A nanobody against a molybdenum ABC transporter ATP-binding protein

The target is a molybdenum ABC transporter ATP-binding protein from Alphaproteobacteria, or possibly one domain of it: MACGVQGPLDLAATPETRPPDRRSPMPDSVAYTDNLLNLAAVIYQPEDDVDTLLADFALGLRDRGCRVGGIVQRNHKGDCGPVKLMEVMDLNTGRVIPICQNLGPGSVACRLDTGGLADAALAVAQAVADRVELVLVNKFGKTEAEGRGLRGEIAAAIDAGLPVLTAVPWRFYEAWMAFTGGYGTTLVCDTGVITTWWEDWARRADWRRAN

The starting design is a 126-residue nanobody (VHH): QVQLVESGGGLVQAGDSLRLSCAASGRTGSIIFMGWFRQALGKEREFVAVIFWDPDTKYYTDSVKGRFTISRDNAKNTVYLQMNSLKPEDTAVYYCARDDYRRSGSDPGGGNTFYWGQGTQVTVSS

Here is the predicted structure of the unmutated complex.
């Protein structure tokens, strides 16, 4: 059974309410976008809390038994300084991987943790190898726009045909479009929109298995 | 294919207003958003304002919030950018942009459904 977000049971068609002899047609939105792509990018502004939104979405699916892999970003306030610790969580293992190193007391700068980035890349690659039902990649940001970072892991997940959800800040949107060649779907930073995207994908997976 | 035609640019003085229009023509698919990007001389193109169709959601870059307003006229397949209290820093070529869902029957790895207009110059003198 495809791991989907269950909508209100009273509003969604259940197996009991559908005639057993009649296969549902694919939903109209899926039919008119019949190449519904396995990639979605949440576009956001700095004031959006996209990290929390993606983490809550991914963990919610995992709590409902969906095999969700890859990484989501976690940010800490820091102890007593302006420097924000940037971390990702491996959705398979729960391991927290630091991706930004503090440069020491009195510094406002943060340095990319290359060992952490390599561990994050391995987490995404493992999720693809495990054929998870949804691959999260925390962001397509500056490093990816410049041709580095997790760019290769994102591409591999898309090429594997797995559904991929990531976040893209508006300032890197053109780089994202160049990277994907226009492939995929752009979503507002809103839980309802992301949920609808996932439900449409999950519904298609259920339909394909039943037929 | 989709063609985007901008109009309404020009030379104005600081504090003035302009209204840009972008009309989409041709065989359009289901729209995700339309909006405006701009490129000042010697700079990378930057996001200015966009409007998503569903849900109806507007985004603005920080430097234009409170001064610029994006709107749409669905009957005319057109978006507008009302630019008030213009500053010399707003001087740029303004490009209309449109993103659509992929059309039915397209190769999954093929067809780009993101479109740019030709651009319209806005020059704000002090």
């Amino acid at each position: 059974m495809a791991c989907g977000v269950q909508g209100p049971l009273d509003l969604a068609a259940t197996p009991e309410t559908r005639p057993p002899d009649r296969r549902s047609p694919m939903p109209d939105s899926v039919a008119y976008t019949d190449n519904l792509l396995n990639l979605a990018a949440v576009i956001y502004q700095p004031e959006d809390d996209v990290d929390t939104l993606l983490a809550d979405f991914a963990l919610g699916l995992r709590d409902r038994g969906c095999r969700v892999g890859g990484i989501v970003q976690r940010n800490h306030k820091g102890d007593c300084g302006p420097v924000k610790l940037m971390e990702v969580m491996d959705l398979n293992t729960g391991r927290v991987i630091p991706i930004c190193q503090n440069l020491g007391p009195g510094s406002v700068a943060c340095r990319l943790d290359t060992g952490g980035l390599a561990d994050a890349a391995l987490a995404v690659a493992q999720a693809v190898a495990d054929r998870v039902e949804l691959v999260l990649v925390n962001k397509f940001g500056k490093t990816e726009a410049e041709g580095r970072g997790l760019r290769g892991e994102i591409a591999a997940a898309i090429d594997a045909g797995l559904p991929v959800l990531t976040a893209v800040p508006w300032r890197f949107y053109e780089a994202w479009m160049a990277f994907t060649g226009g492939y995929g779907t752009t979503l507002v930073c809103d839980t309802g929109v992301i949920t609808t995207w996932w439900e449409d994908w999950a519904r298609r997976a259920d339909w394909r298995r039943a037929n | 294919q989709v063609q985007l035609v901008e109009s309404g640019g020009g030379l104005v003085q600081a504090g003035d207003s302009l209204r840009l229009s972008c009309a989409a023509s041709g065989r359009t698919g289901s729209i995700i958003f339309m909006g405006w990007f701009r490129q000042a001389l010697g700079k990378e193109r930057e996001f200015v304002a966009v409007i998503f169709w569903d849900p109806d959601t507007k985004y603005y870059t920080d430097s234009v919030k409170g001064r610029f307003t994006i709107s749409r006229d669905n009957a005319k397949n057109t978006v507008y950018l009302q630019m008030n209290s213009l500053k010399p820093e707003d001087t740029a070529v303004y490009y209309c942009a449109r993103d659509d869902y992929r059309r039915s029957g397209s190769d999954p790895g093929g067809g780009n459904t993101f479109y740019w207009g030709q651009g319209t110059q806005v020059t704000v003198s002090s």

The starting design covers a site formed by the target's strand around T185 and T186, the loop residues W170 and V188, and the helical residues Y173, E174 and M177. The nanobody meets it with all three CDR loops and part of its framework. Each chain is numbered sequentially, without an antibody numbering scheme.

Every structure and binding outcome here is computed rather than measured. Each variant is made from the best design so far, called the working design, and is compared with it.

Carrying N112→I in CDR3, the modelled complex appears far less stable than the starting one. N112 has no lasting contact with the target, and the isoleucine variant cannot be placed reliably, so the contacts do not explain the loss. The mutation is dropped.

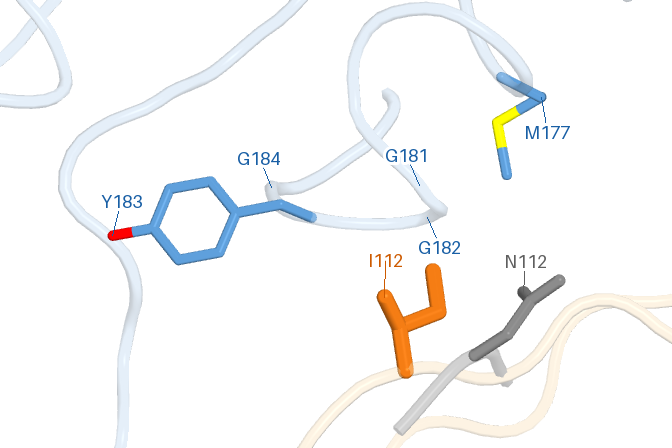
N112→I beside target M177 and G181 to G184, with the old side chain gray, the new one orange and target residues blue. The close-ups each come from a single predicted structure, whose polar contacts are dashed; a bond that most other predictions lack is treated as absent in the text.

Under F33→Y in CDR1 and F114→L in CDR3, predicted binding is far worse. Binder F33 lies against target W170 and Y173, and binder F114 against target Y173 and M177. Adding a hydroxyl to one ring and replacing the other may disturb this hydrophobic cluster, but the variant has no clear binding mode and neither mutation can be singled out.

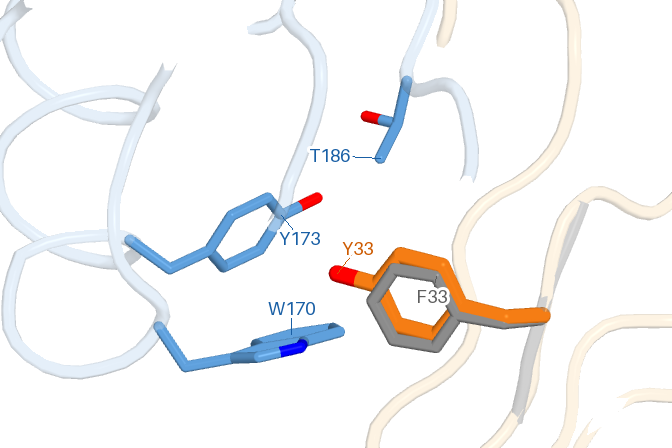
F33→Y with target W170, Y173 and T186.

Grafting the CDR3 mutations Y101→E and S104→I onto the working design is predicted to loosen its grip greatly. Binder Y101 rests on target T185, while S104 only grazes target A31, Y32 and D34. No dependable complex emerges for the variant. Trading an aromatic contact for a charge could be costly, as could the added bulk at 104.

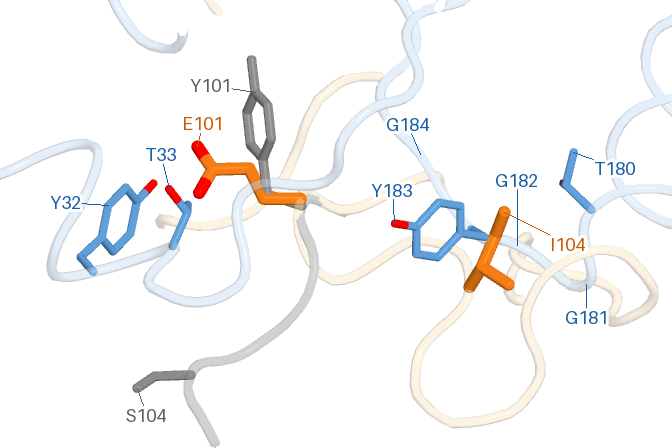
Y101→E and S104→I with target Y32, T33 and T180 to G184.

The variant with F52→L and Y59→F, both in CDR2, is predicted to be much the weaker binder. F52 contacts target W170, T186 and V188. Y59 lies against target Q45 and W170 and hydrogen bonds to the backbone of target C189. The pair removes a ring at 52 and a hydroxyl at 59, and either loss might explain why the variant finds no settled position.

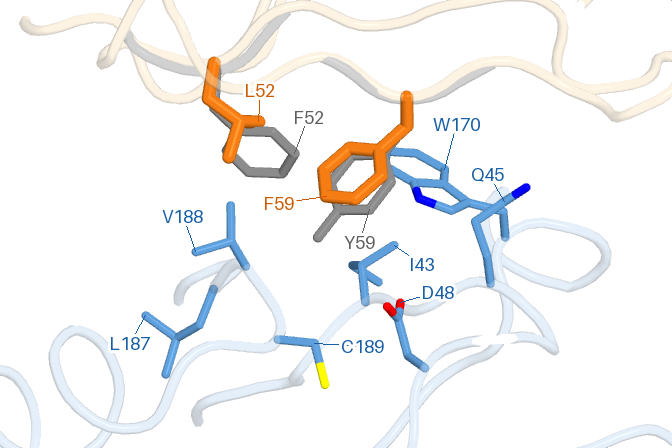
F52→L and Y59→F with target Q45, W170, V188 and C189.

For the P55→K variant, expected affinity falls sharply. This CDR2 proline sits against target V188 and V193, and with lysine the nanobody's placement becomes uncertain. A long, charged side chain probably suits the valines poorly, and the loop also loses proline's stiffness. The starting design remains the working design.

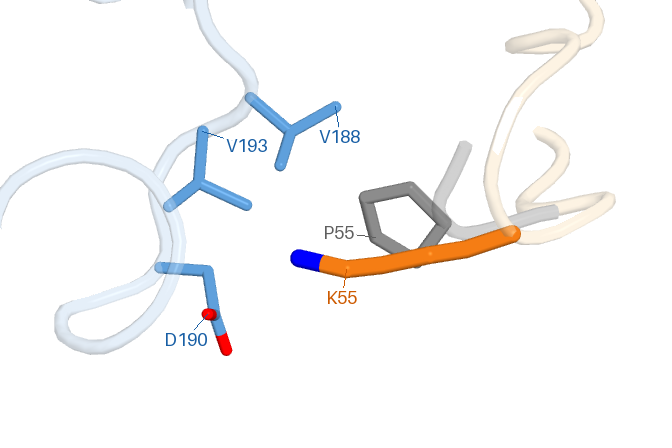
P55→K with target V188, D190 and V193.

Carrying F114→I in CDR3, the modelled complex appears more stable than that of the working design. Isoleucine keeps the contacts with target Y173 and M177. Nearby, binder N112 gains a backbone hydrogen bond with target G182 and a hydrogen bond to target T186, while binder R102 leaves target L37. The smaller hydrophobic side chain may let this part of CDR3 settle closer. F114→I is carried forward.

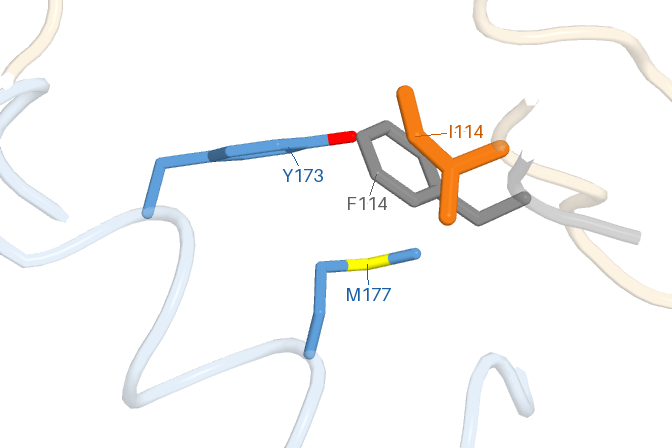
F114→I with target Y173 and M177.

Under D107→E and N112→E in CDR3, computed binding is far worse. Position 107 makes no persistent contact with either side chain. N112 hydrogen bonds with target G182, G184 and T186 and rests on T185, whereas E112 only brushes target M177, G181 and G182. The nanobody shifts, bringing its R102 against target Y183. The lost hydrogen bonds are a plausible cause, though this variant does not separate the mutations.

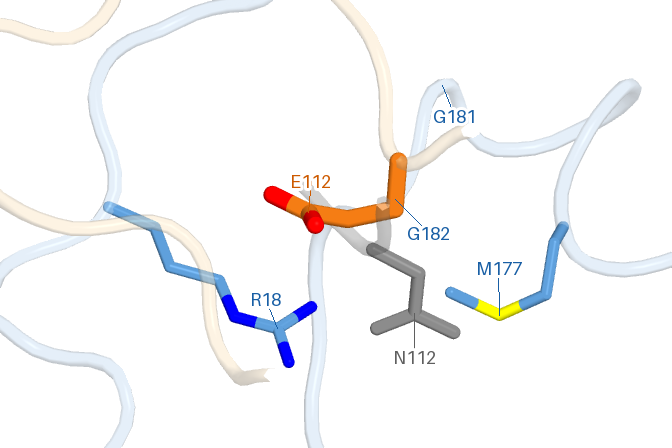
N112→E with target R18, M177, G181 and G182.

Grafting G105→L onto the working design loosens its predicted grip. Neither glycine nor leucine at this CDR3 position engages the target steadily, so the contacts offer no explanation. An effect on the loop's preferred shape is possible, and the mutation is not kept.

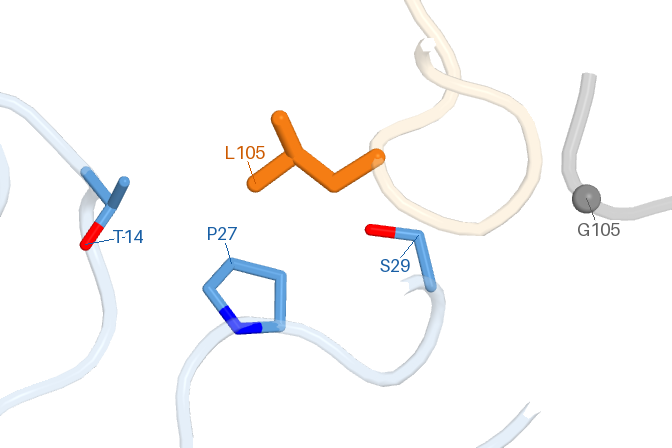
G105→L with target T14, P27 and S29.

The variant with Y59→E in CDR2 and G110→F in CDR3 is predicted to be the weaker binder. In the working design, Y59 lies against target Q45, W170 and V188, and G110 skims target L37 and Y183. The variant docks differently: E59 contacts target V108 and hydrogen bonds to its backbone, while F110 meets target R74, M89 and V96. Losing the tyrosine may weaken the original site, or the new ring may favor another surface.

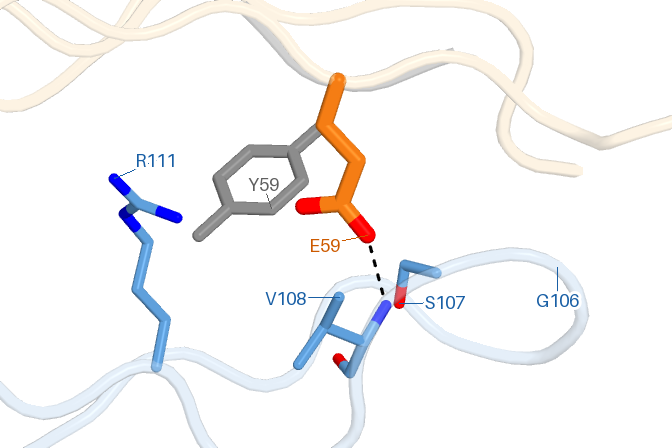
Y59→E with target G106, S107, V108 and R111.

For the variant with F33→Y in CDR1 and G111→F in CDR3, expected affinity falls steeply. F33 sits against target W170 and Y173, while G111 lightly touches target L37, G182 and G184. The variant yields no trustworthy arrangement. F33→Y has now appeared in two unfavorable pairs, which casts suspicion on it, but a large ring in place of glycine could be disruptive by itself.

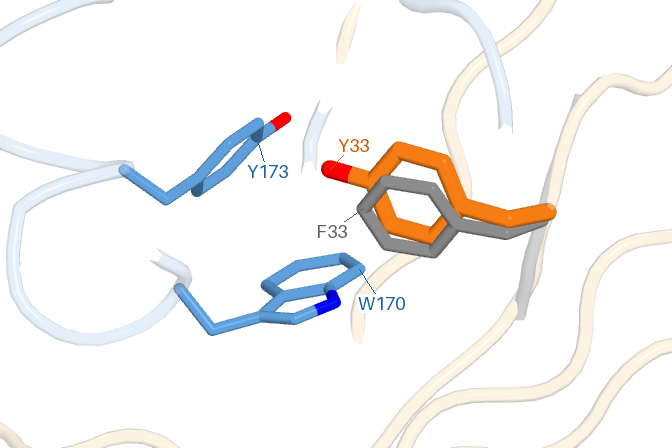
F33→Y with target W170 and Y173.

Carrying N112→E alone, the modelled complex appears far less stable. The asparagine's hydrogen bonds with target G182, G184 and T186 and its contact with T185 give way to an ill-defined interface. This mutation is therefore damaging without D107→E. A longer, negatively charged side chain probably fits badly so near the target's backbone carbonyls.

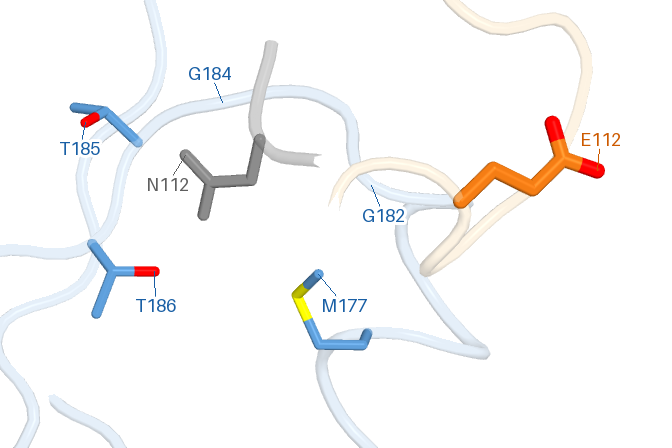
N112→E with target M177, G182, G184, T185 and T186.

Under F52→L in CDR2 and G110→E in CDR3, predicted binding is far worse. F52 spans target W170, T186 and V188, whereas G110 has only glancing contact with target L37 and Y183. The variant cannot be positioned with any certainty. This second loss involving F52→L suggests that the ring matters, though the new charge may contribute. The working design still carries only F114→I.

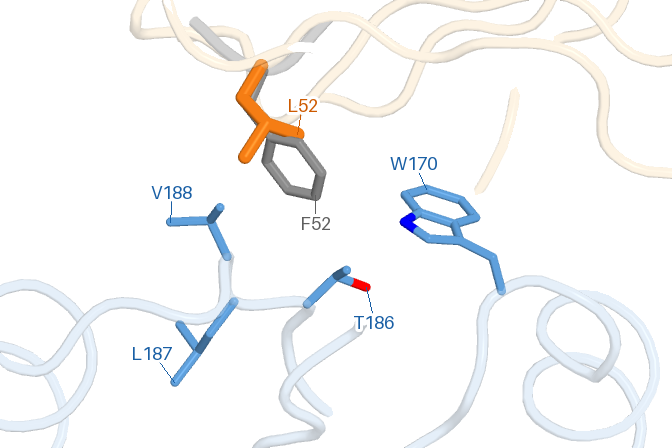
F52→L with target W170, T186, L187 and V188.

Grafting Y101→H and N112→P onto CDR3 of the working design improves its predicted grip. H101 gives up the tyrosine's contact with target T185, and P112 exchanges the asparagine's hydrogen bonds for close contact with target G182 and Y183. As the nanobody shifts, its F33 reaches target T186, P55 moves from target V193 to D190, and Y59 meets target D48. Binder D99 loses its hydrogen bond to target Y173, and I114 also parts from that ring.

The hydrogen bonds at 112 are thus dispensable in this setting. A compact proline may fit and brace the loop where isoleucine and glutamate do not, although its effect cannot be separated from that of H101. Both mutations are carried forward.

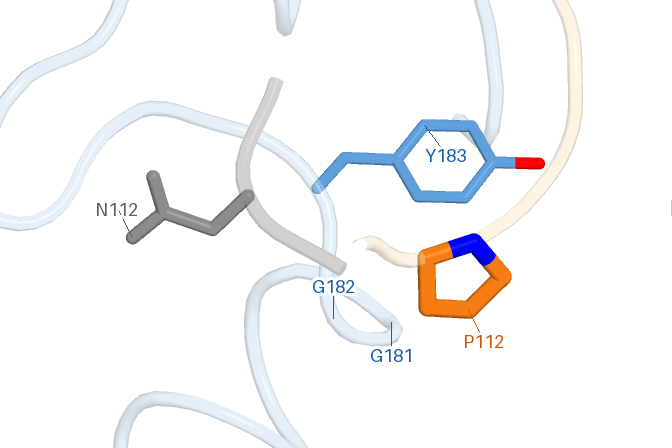
N112→P with target G181, G182 and Y183.

The F33→I variant, built from this working design, is predicted to be a far weaker binder. The CDR1 phenylalanine touches target W170, Y173 and T186, and with isoleucine no reliable binding geometry appears. Hydrophobicity alone seems insufficient here: the target's aromatic residues probably need the reach and flat face of a ring.

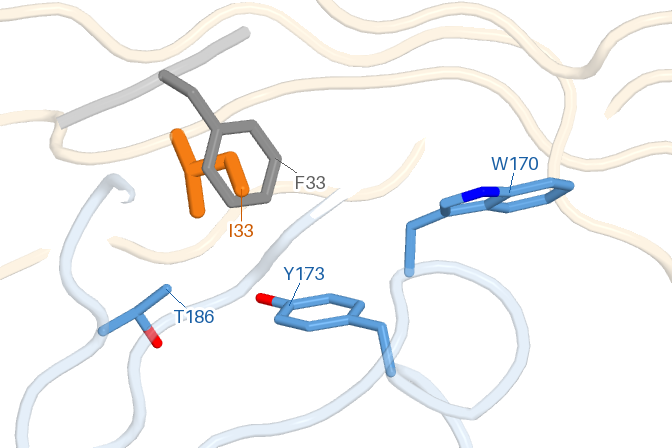
F33→I with target W170, Y173 and T186.

For the D99→V variant, computed affinity falls a long way. D99 in CDR3 hydrogen bonds to target T186, and the valine variant has no well-defined place on the target. Valine's side chain cannot accept a hydrogen bond, which suggests that the aspartate is an important polar anchor beside the aromatic cluster. F33 and D99 both stay.

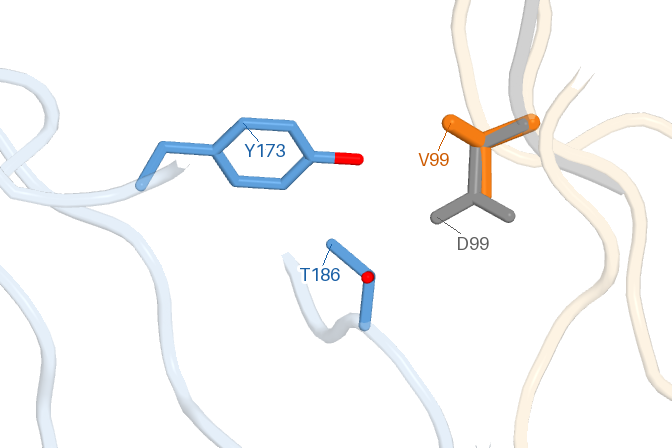
D99→V with target Y173 and T186.

Carrying D54→Y in CDR2 and G105→P in CDR3, the modelled complex appears more stable. Position 54 stays peripheral, grazing target V193 as aspartate and V188 and V193 as tyrosine. P105 nestles against target Y32, L37 and Y183, where glycine had no regular partner. The nanobody shifts, so that its Y59 gains contact with target V188, D99 regains its hydrogen bond to target Y173, and R102 bonds to the backbone of target G182. Binder P108 loses contact with target L37.

Since leucine at 105 was unfavorable, proline's backbone constraint may matter more than its hydrophobicity, but Y54 could share the credit. Both mutations join the working design.

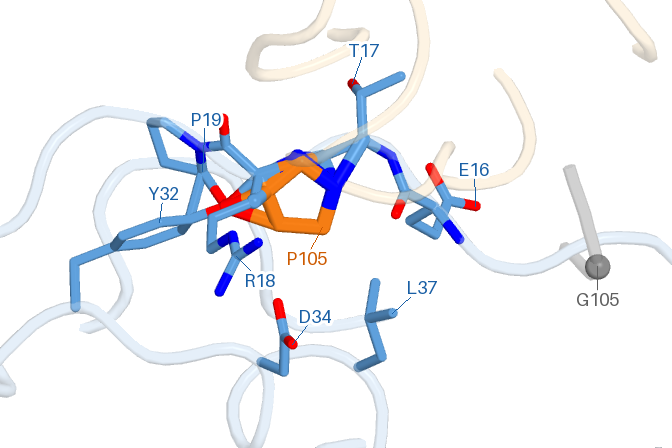
G105→P with target T17, R18, Y32, D34 and L37.

Under F33→Y in CDR1 and F52→W in CDR2, predicted binding is far worse. Both phenylalanines touch target W170 and T186, with F33 also reaching target Y173 and F52 target V188. The variant gives no convincing complex even though both positions stay aromatic. The cluster may have little room for larger or more polar rings, but which mutation is responsible remains open.

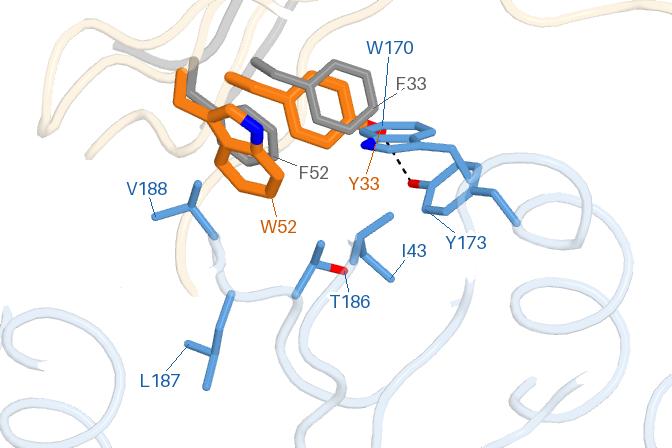
F33→Y and F52→W with target W170, Y173, T186 and V188.

Grafting D107→L onto the working design greatly loosens its predicted grip. D107 in CDR3 only just reaches target R18, and leucine has no steady partner. The nanobody shifts: its Y59 bonds to the backbone of target C189, and its H101 and R102 meet target N35. Meanwhile binder I32 and F33 lose target T186, and P55 loses target D190. The aspartate may act indirectly, through loop shape or a loose attraction to R18. The mutation is dropped.

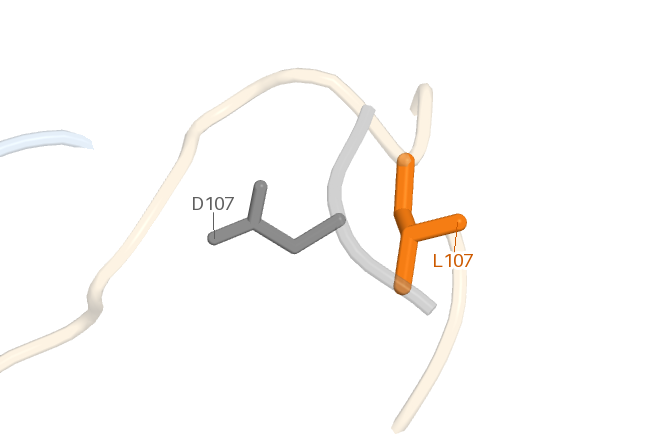
D107→L, with no target residue near enough to be drawn.

The best design overall carries D54→Y, Y101→H, G105→P, N112→P and F114→I. It is predicted to bind far better than the starting design, and its interface is modelled with confidence.

Its sequence is: QVQLVESGGGLVQAGDSLRLSCAASGRTGSIIFMGWFRQALGKEREFVAVIFWYPDTKYYTDSVKGRFTISRDNAKNTVYLQMNSLKPEDTAVYYCARDDHRRSPSDPGGGPTIYWGQGTQVTVSS

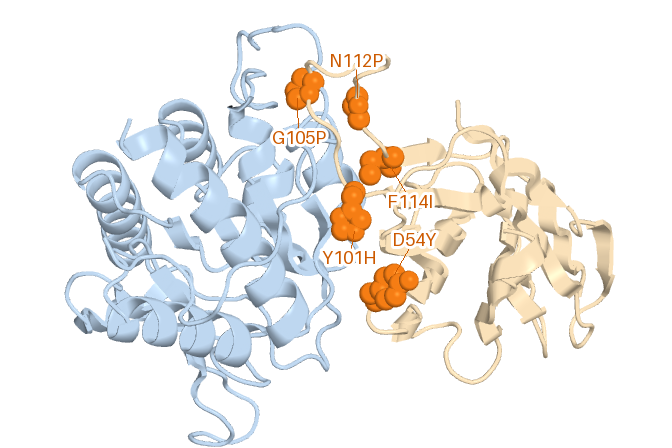
The whole final complex, with the target pale blue, the binder pale orange and the side chains that differ from the start as orange spheres.

The predictions favor a binder that covers target W170, Y173, T186 and V188 with a closely fitted hydrophobic surface. That means phenylalanine at binder positions 33 and 52, proline at 55, and tyrosine at 59, which in the final design also hydrogen bonds to target D48. Beside these, binder D99 supplies hydrogen bonds to target Y173 and T186, and R102 bonds to T186 and the target backbone from G182 to G184. In the framework, F47 lies against target W170, F37 and W116 meet target E174, and R45 and K65 form salt bridges with target E174 and E47 respectively. R102 and these framework positions are never varied, so their importance is inferred from contacts alone.

In CDR3, the predictions favor compact side chains and a constrained backbone: isoleucine at 114 against target M177, proline at 112 against target G182 and Y183, and proline at 105 against target Y32, L37 and Y183. Only the gain from F114→I is isolated, since each proline arrives with a second mutation.

The predictions disfavor isoleucine at binder position 33, lysine at 55, valine at 99, isoleucine or glutamate at 112, and leucine at 105 or 107, where added hydrophobicity finds no partner. Tyrosine at 33, replacements at 52 and 59, and large side chains in place of G110 or G111 also look best avoided, though that evidence comes only from paired mutations.